# Shaping a Minibinder for a TNase-like Domain

A tyrosine sits beside a lysine in a loop at one end of a largely hydrophobic site. The site belongs to our target, a TNase-like domain-containing protein from Rickettsiales bacterium TMED131. The binder has 91 residues, arranged as an N-terminal loop and two helices. Nothing here has been made or tested: structures and binding effects alike are predictions.

Target sequence: MSSCIYCCFTFHTYRRSIQNRTNEQPTPFVIPITQGKVIKVYDGDTITVQFKLPYKKSKLYKISVRLNGIDCPELKTKNAIEKECSQIAKQKVSDLLMGKTVHFKNVSMEKYGRLLADVYYNGKSVNQWLLDNHLAINYDGGTKQPPDNWMEFYNSVTFVEF

Starting binder: GELTEEELEVPEIDEEEDGKILLRFHLAFLEAQEMYYEDFKKKLKKYKKKGDKEQVKTFKDDVKYAKKFIKDYRKIVKKVEKQLEKVRAKQ

Predicted structure:
């Protein structure tokens, strides 16, 4: 039995003992990440930011952030039309956000250590901007329902700069 | 593990309160990954019973990656706990 188990058990037991809920999942505490500088754009709905924790000597951390409630065209697809649209979405997000500070709302933990968040730049929602420009569709984690043709969907509206 | 050696490094902590913040932060990540891991195992079992090959593959991958993140966060938590002990010993 590792010494780490004993230390973690003490903290976990205390936290769980004060959470008296009937569902199967404990409620996570509020995540203290409210903003970060964009250092990578993986695709239209996933970025990497750097940030510090709220104490004086925090090191500079990085974390992947998934844009909440949307799904962009897939970058790794065999569908050439979807791939073309995914490169457009990625480029538009990169042009807007690379090297910029963004703010987060409704932050939660996603799988694989990613954050799930509503992402804001200059007070405006990047999530909504992608939806309005047809570079993303609404997505709640269920079955994906992509457009039949991503480029026709994208071209069905006039692109509006952020 | 999915984290590099640099990403697993924790800073030296000068004050107990900073150590508590760092510990609470990493414990929250660990707890969240443990919750996802248990959910993925349930879903994997469910879809194996249904014979849904696509979902089985999806949740097999989810289980695999969740385990890797749990391993990494346990290492980080242990290192943070050592730093916190070190700070407390100086008081």
């Amino acid at each position: 039995m590792s010494s780490c188990i004993y230390c973690c058990f003490t903290f976990h037991t205390y936290r769980r003992s004060i959470q008296n809920r009937t569902n199967e999942q404990p409620t996570p505490f509020v995540i203290p990440i409210t903003q970060g500088k964009v250092i990578k754009v993986y695709d239209g709905d996933t970025i990497t930011v750097q940030f510090k924790l709220p104490y004086k000597k925090s090191k500079l951390y990085k974390i992947s952030v998934r844009l909440n409630g949307i799904d962009c065209p897939e970058l790794k697809t065999k569908n050439a039309i979807e791939k073309e649209c995914s490169q457009i979405a990625k480029q538009k997000v990169s042009d807007l956000l690379m090297g910029k500070t963004v703010h987060f709302k409704n932050v939660s933990m996603e799988k694989y250590g990613r954050l799930l968040a509503d992402v804001y730049y200059n007070g405006k929602s990047v999530n909504q901007w992608l939806l309005d420009n047809h570079l993303a569709i609404n997505y709640d984690g269920g079955t994906k329902q992509p457009p039949d043709n991503w480029m026709e969907f994208y071209n069905s509206v006039t692109f509006v700069e952020f | 593990g999915e984290l590099t050696e640099e990403e697993l490094e924790v800073p030296e902590i000068d004050e107990e309160e900073d150590g508590k913040i760092l510990l609470r932060f990493h414990l929250a990540f660990l707890e969240a990954q443990e919750m996802y891991y248990e959910d993925f195992k349930k879903k994997l079992k469910k879809y194996k019973k249904k014979g849904d090959k696509e979902q089985v593959k999806t949740f097999k991958d989810d289980v695999k990656y969740a385990k890797k993140f749990i391993k990494d966060y346990r290492k980080i938590v242990k290192k943070v706990e050592k730093q916190l002990e070190k700070v407390r010993a100086k008081q």

Each trial mutates the template, meaning the best binder so far, and is judged against it.

## Trial 1: Y36F/F69V

Taken together, Y36F/F69V appears binding-neutral in the prediction. In helix 1, losing the Y36 hydroxyl removes a hydrogen bond to the target's M109 backbone, though the ring still lies against target E110 and K111. In helix 2, valine retains contact with target Y112. The pose shifts, breaking binder D62's salt bridge to target K111 but adding contacts along helix 1, which may compensate. The template is unchanged.

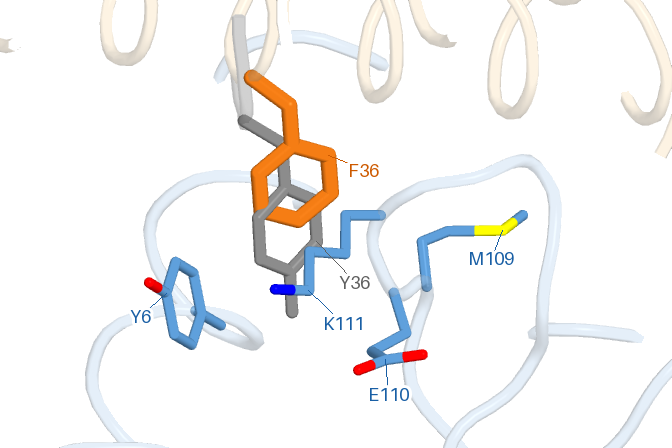
Y36F near target Y6, M109, E110 and K111, with the old side chain gray, the new one orange and target residues blue. Each close-up shows one of several predicted models, with close polar atoms joined by dashes; some don't hold up in repeat predictions, and the text doesn't count them.

## Trial 2: D39H/F40W

Computed against the template, D39H/F40W is negative for binding. In helix 1, D39 has no lasting target contact, while F40 rests on target K111. Tryptophan may be too bulky there, but the mutant has no reliable pose to inspect, and either mutation could be responsible. Neither is kept.

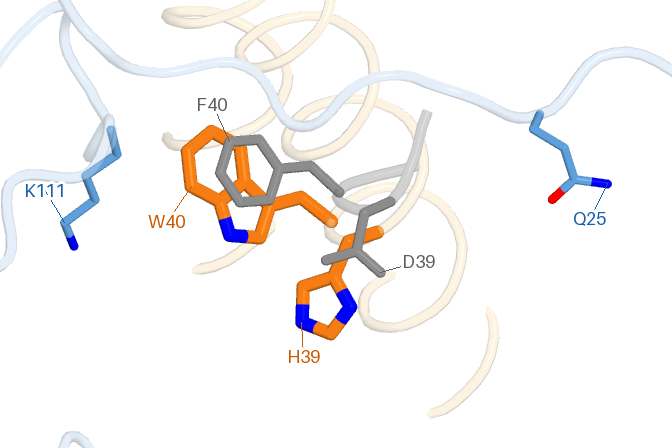
D39H and F40W with target Q25 and K111.

## Trial 3: F25M/L27Y

Carrying F25M/L27Y, the modelled complex appears less stable than the template's. F25 in helix 1 fills a hydrophobic patch of target I33, F51 and L53, and L27 touches target F11. The mutant's placement is uncertain. Flexible methionine may fill the patch less well than a rigid ring, although the tyrosine could also contribute. Both are dropped.

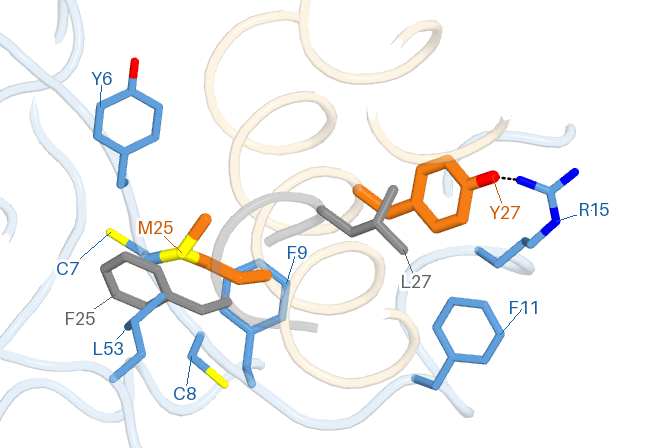
F25M and L27Y with target residues including F9, F11 and L53.

## Trial 4: L22S/F29I

As a pair, L22S/F29I is predicted to favor binding strongly. Both helix 1 side chains shrink. L22 leans on target Y55, whereas serine only grazes L53, Y55 and Y61. Binder F29 reaches target I63, M109 and L115, whereas isoleucine keeps just M109.

The pose shifts: binder F25 gains target Y61, binder F69 moves from target Y112 to G113, and binder D62 trades its salt bridge for contact with Y112. Less bulk may let the helix seat better, though neither mutation can be credited separately. This design becomes the template.

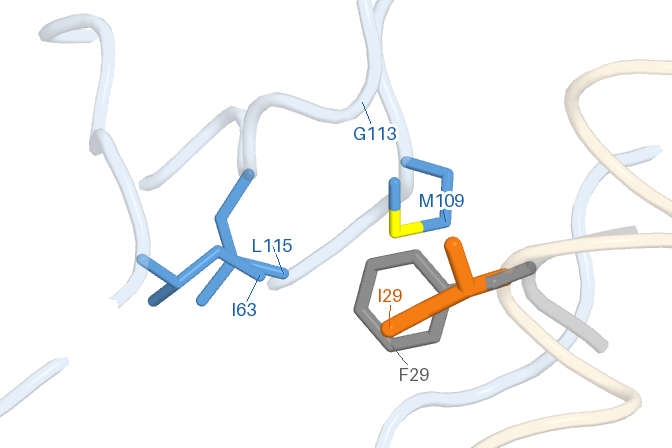
F29I with target I63, M109, G113 and L115.

## Trial 5: K20L/I21A

The computed outcome of K20L/I21A is negative for binding. Position 20 makes no persistent contact with either side chain. I21 covers target P54 and Y55, but alanine reaches only Y55, and the binder's loop loses its backbone hydrogen bonds to target K59. Reduced hydrophobic cover is a plausible cause. The template stands.

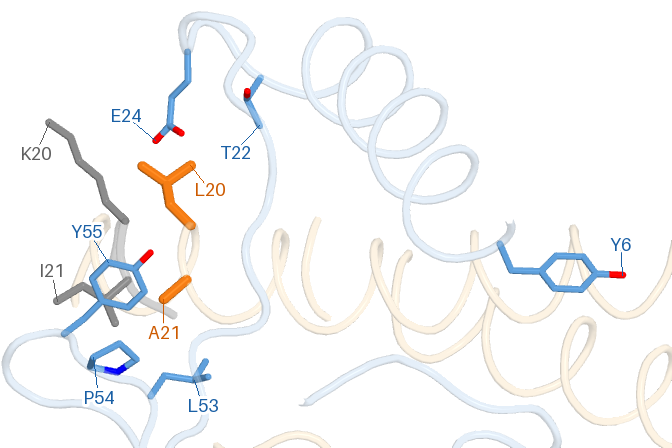
K20L and I21A with target residues including L53, P54 and Y55.

## Trial 6: E7M/E31Y

With E7M/E31Y, the predicted complex appears much less stable. In the binder's loop, E7 only brushes target K59, while methionine settles on target I63. In helix 1, position 31 touches target Y14 before and after. As the pose shifts, binder P11 leaves target K59 and binder Q33 loses a hydrogen bond to the target's G113 backbone. The new packing apparently fails to repay these losses, and the pair is discarded.

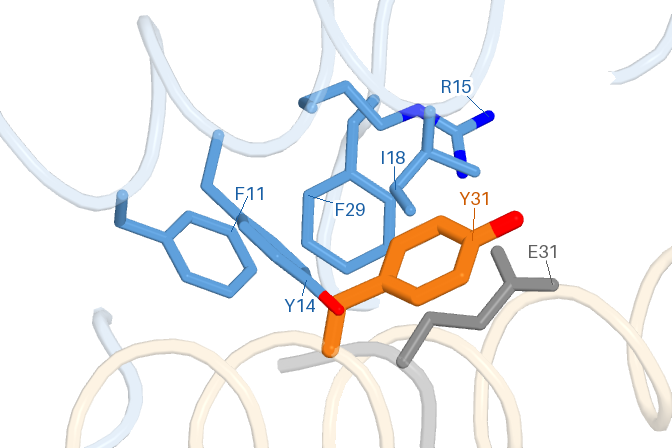
E31Y with target residues including F11, Y14 and R15.

## Trial 7: K20R/M35L

Taken together, K20R/M35L is predicted to be binding-neutral. Neither helix 1 position holds a steady target contact, before or after. The substitutions also preserve positive charge and hydrophobicity, respectively, which fits the lack of effect. The template stays.

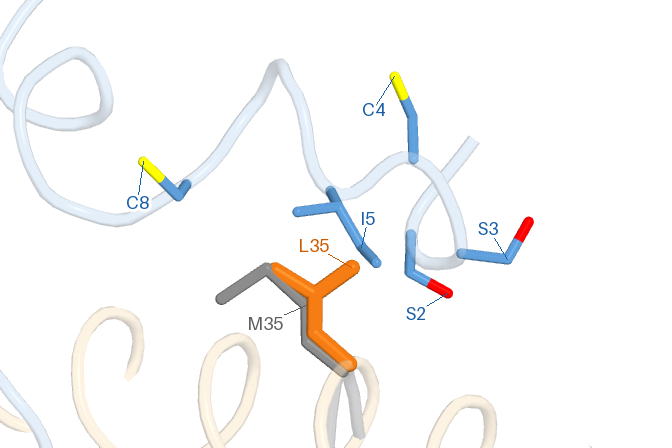
M35L near target S2, S3, C4, I5 and C8, with the old binder overlaid on the new pose.

## Trial 8: A32I

Computed against the template, A32I is strongly negative for binding. Alanine and isoleucine both touch target M109, so the added bulk finds no new partner. Binder D62 and F69 return to their starting contacts with target K111 and Y112. The contacts alone do not explain so large a penalty, though the branched side chain may fit poorly with helix 1 seated this way. The mutation is not adopted.

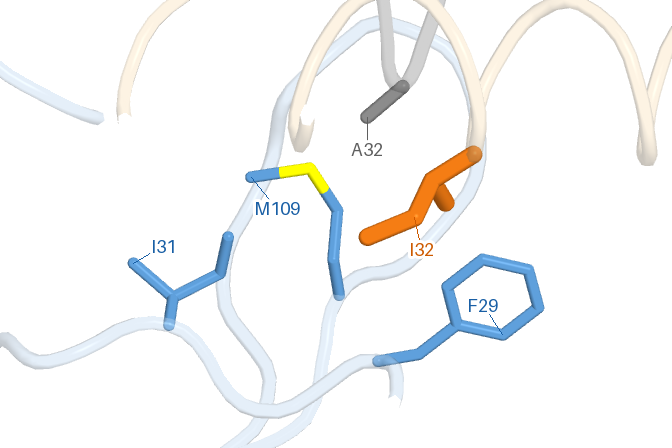
A32I with target F29, I31 and M109.

## Trial 9: L23V

Carrying L23V, the complex is predicted to be less stable. L23 in helix 1 has no steady partner in this template, yet valine touches target T22, and binder S22 gains target Y55. These gains do not account for the result. Valine's weaker tendency to form helices is one possible reason, and leucine stays.

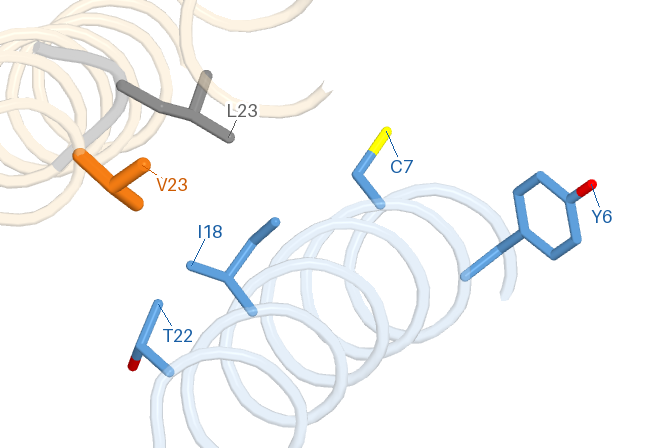
L23V with target Y6, C7, I18 and T22.

## Trial 10: A28G/A32I

As a pair, A28G/A32I is predicted to favor binding. A28 packs against target F29, which glycine scarcely touches. One helical turn along, I32 now reaches target F29 and I31 as well as M109. The pose shifts, and the binder's loop exchanges its backbone hydrogen bonds to target K59 for salt bridges, from E9 to target K62 and from D14 to K59.

Trial 8 places the same isoleucine on the same template, so A28G makes the difference. Removing the methyl group probably lets isoleucine settle against the target. Glycine by itself is untested, and both mutations enter the template.

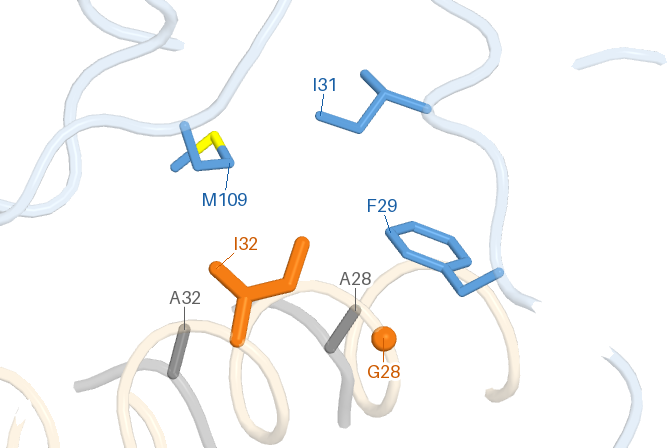
A28G and A32I with target F29, I31 and M109.

## Trial 11: K20L/L84F

The computed outcome of K20L/L84F is strongly negative for binding. Both positions, one in each helix, go from no regular contact to touching target T22. The pose shifts, the E9 and D14 salt bridges break, and binder S22 leaves target Y61. Hydrophobic contact at the periphery may draw the binder out of a better position. The pair is rejected.

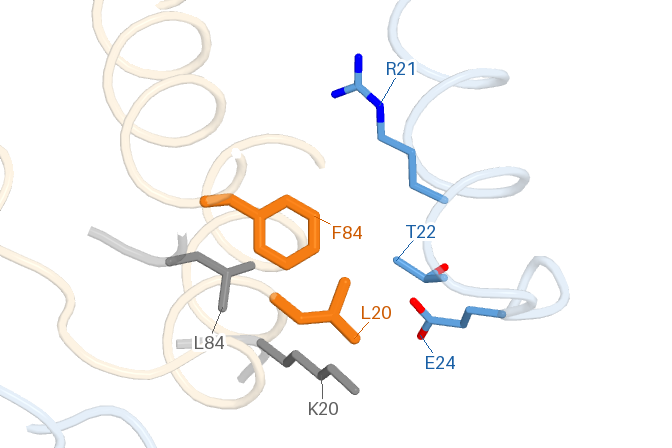
K20L and L84F with target R21, T22 and E24.

## Trial 12: H26F/D62L

With H26F/D62L, the modelled complex appears far less stable. Phenylalanine keeps histidine's contact with target Y61. In helix 2, D62 again pairs with target K111 in this template; leucine cannot, and lies against target Y112 instead. The loop's salt bridges to target K59 and K62 also disappear. Lost charge pairing is a reasonable explanation, but H26F may share the blame. Neither is retained.

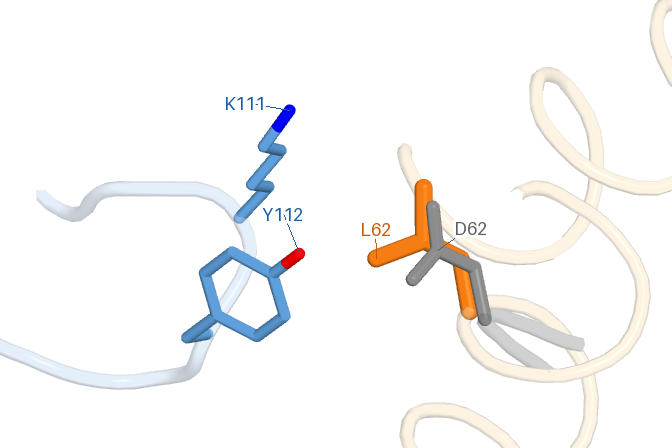
D62L with target K111 and Y112, the old binder overlaid on the new pose.

## Trial 13: I21G/R74Q

Taken together, I21G/R74Q is predicted to disfavor binding. Position 74 in helix 2 has no stable contact either way. Glycine gives up I21's packing on target P54 and Y55, merely skimming L53 and Y55. Binder E15 gains a salt bridge to target K57, apparently too little to compensate. As in trial 5, the result suggests that position 21 needs hydrophobic bulk. The template is unchanged.

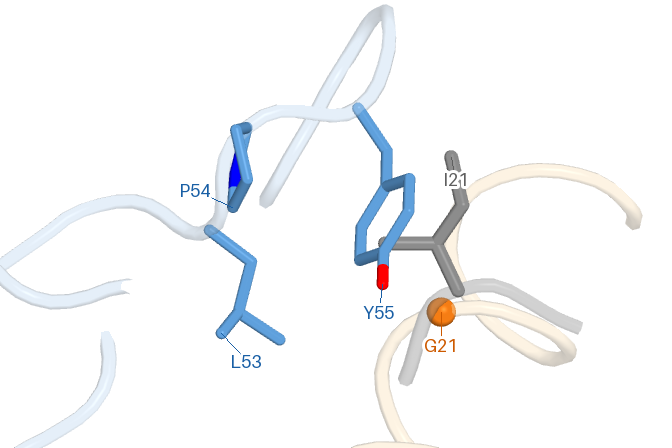
I21G with target L53, P54 and Y55.

## Trial 14: F25H/E38V

Computed against the template, F25H/E38V is strongly negative for binding. E38 has no consistent partner, whereas F25 now nestles among target F29, P32, I33, F51 and L53. No dependable pose emerges for the mutant. Burying a polar histidine among nonpolar side chains is the likelier cause, though it is not tested alone. Both mutations are dropped.

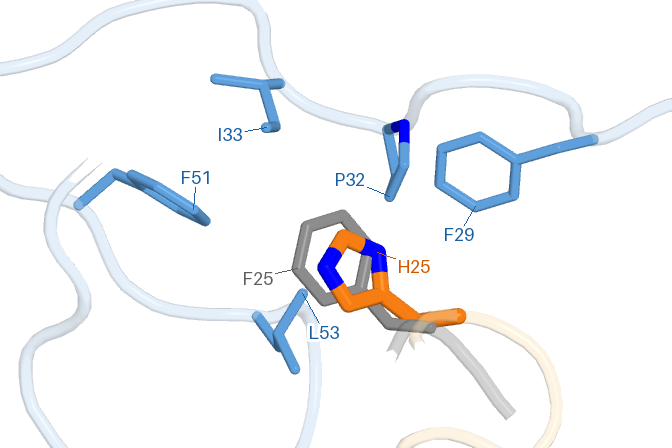
F25H with target F29, P32, I33, F51 and L53.

## Trial 15: H26Y

Carrying H26Y, the predicted complex appears more stable than the template's. Both rings lie against target Y61. With tyrosine, binder S22 also hydrogen bonds to Y61, and binder E6 forms a salt bridge with target K40. The larger ring may fit Y61 better while keeping a polar tip. Because the phenylalanine of trial 12 comes with D62L, the hydroxyl's contribution remains unknown. H26Y joins the template.

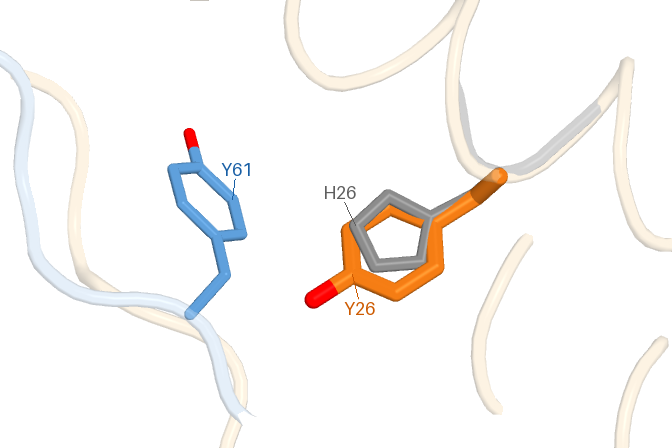
H26Y with target Y61, the old binder overlaid on the new pose.

## Trial 16: A66G/K75I

As a pair, A66G/K75I appears binding-neutral in the prediction. Neither helix 2 position engages the target steadily, before or after. New contacts arise elsewhere, including binder R24 with the target's T27 backbone, but bring no clear benefit. The template remains.

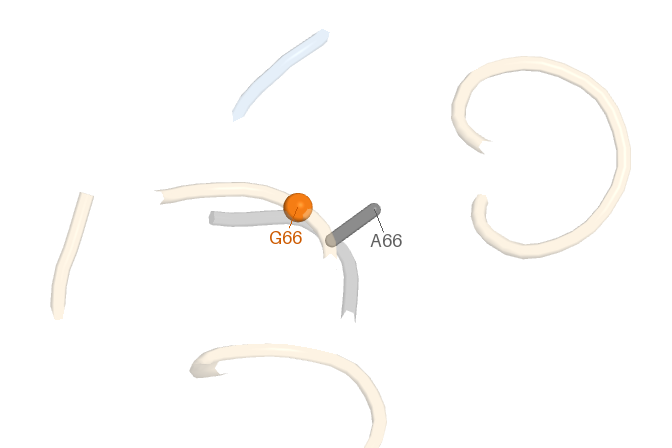
A66G, with no target residue close enough to be drawn.

## Trial 17: D18Q

The computed outcome of D18Q is strongly negative for binding. D18, early in helix 1, rests against target Y55, and the mutant cannot be placed with confidence. The target's loop continues with K56 and K57, so a short acidic side chain may suit it better than a longer neutral one, although D18 shows no salt bridge. Aspartate stays.

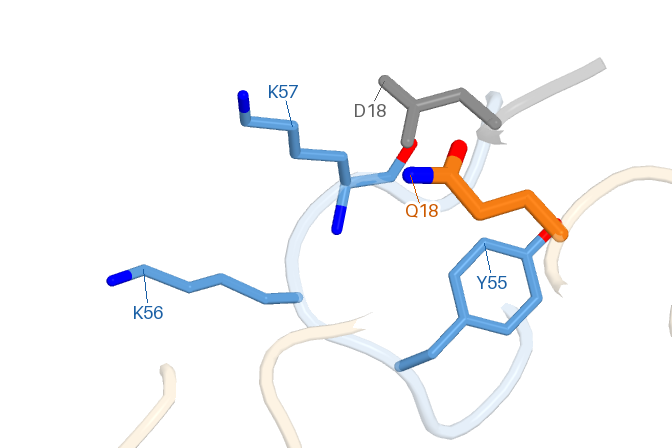
D18Q with target Y55, K56 and K57.

## Trial 18: E2I/F69V

With E2I/F69V, the modelled complex appears more stable. Position 2 in the loop goes from no steady contact to a light touch on target Y112. F69 lies on target G113, while valine packs against Y112. Binder Y73 now hydrogen bonds to the G113 backbone, and binder E7 to target S64, though the bonds gained in trial 15 are lost.

The smaller valine may admit Y73. However, F69V is also part of the neutral pair in trial 1, so any benefit may depend on context or on E2I. Both are carried forward.

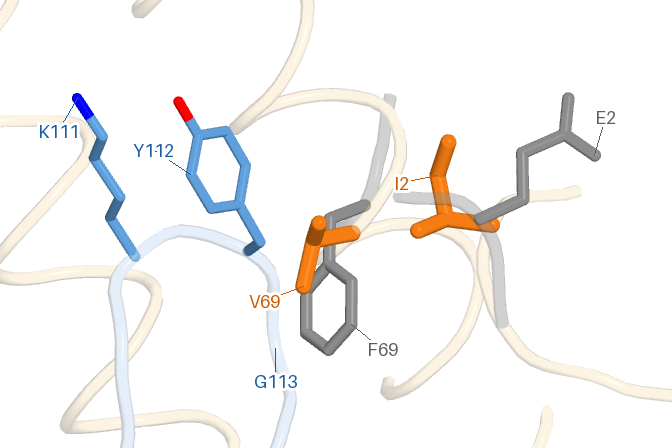
E2I and F69V with target K111, Y112 and G113.

## The final design and what the predictions favor

The best design carries E2I/L22S/H26Y/A28G/F29I/A32I/F69V. Its interface is modelled with confidence, and its predicted binding is far better than the starting binder's.

Final binder: GILTEEELEVPEIDEEEDGKISLRFYLGILEIQEMYYEDFKKKLKKYKKKGDKEQVKTFKDDVKYAKKVIKDYRKIVKKVEKQLEKVRAKQ

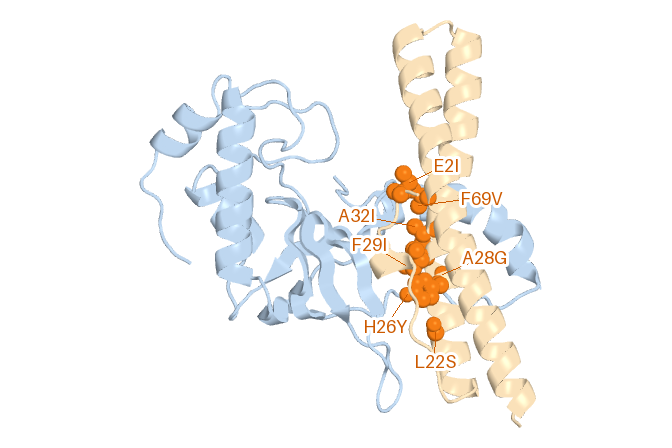
The final complex, with the target pale blue, the binder pale orange and side chains that differ from the start as orange spheres.

The predictions favor a hydrophobic core along helix 1: phenylalanine at 25 against target P32, I33, F51 and L53, and isoleucines at 29 and 32 against target F29 and M109, with glycine at 28 accompanying I32. Toward one end, they favor aspartate at 18 and isoleucine at 21 against target Y55, and a small serine at 22 and tyrosine at 26 against target Y61.

At the other end, the favored design surrounds target K111 with aromatic Y36 and F40 and acidic D62. Binder Y65 and V69 cover target Y112, while Q33, Y36 and Y73 hydrogen bond to the target's backbone. In the binder's loop, acidic E7 and D14 meet target S64 and K59.

The predictions argue against neutralizing D18, placing valine at 23, or enlarging position 32 to isoleucine while alanine remains at 28. Paired mutations also caution against shrinking I21, replacing F25, removing D62's charge or adding hydrophobic residues near target T22. Overall, they favor side chains sized to fit together over extra bulk or extra contacts.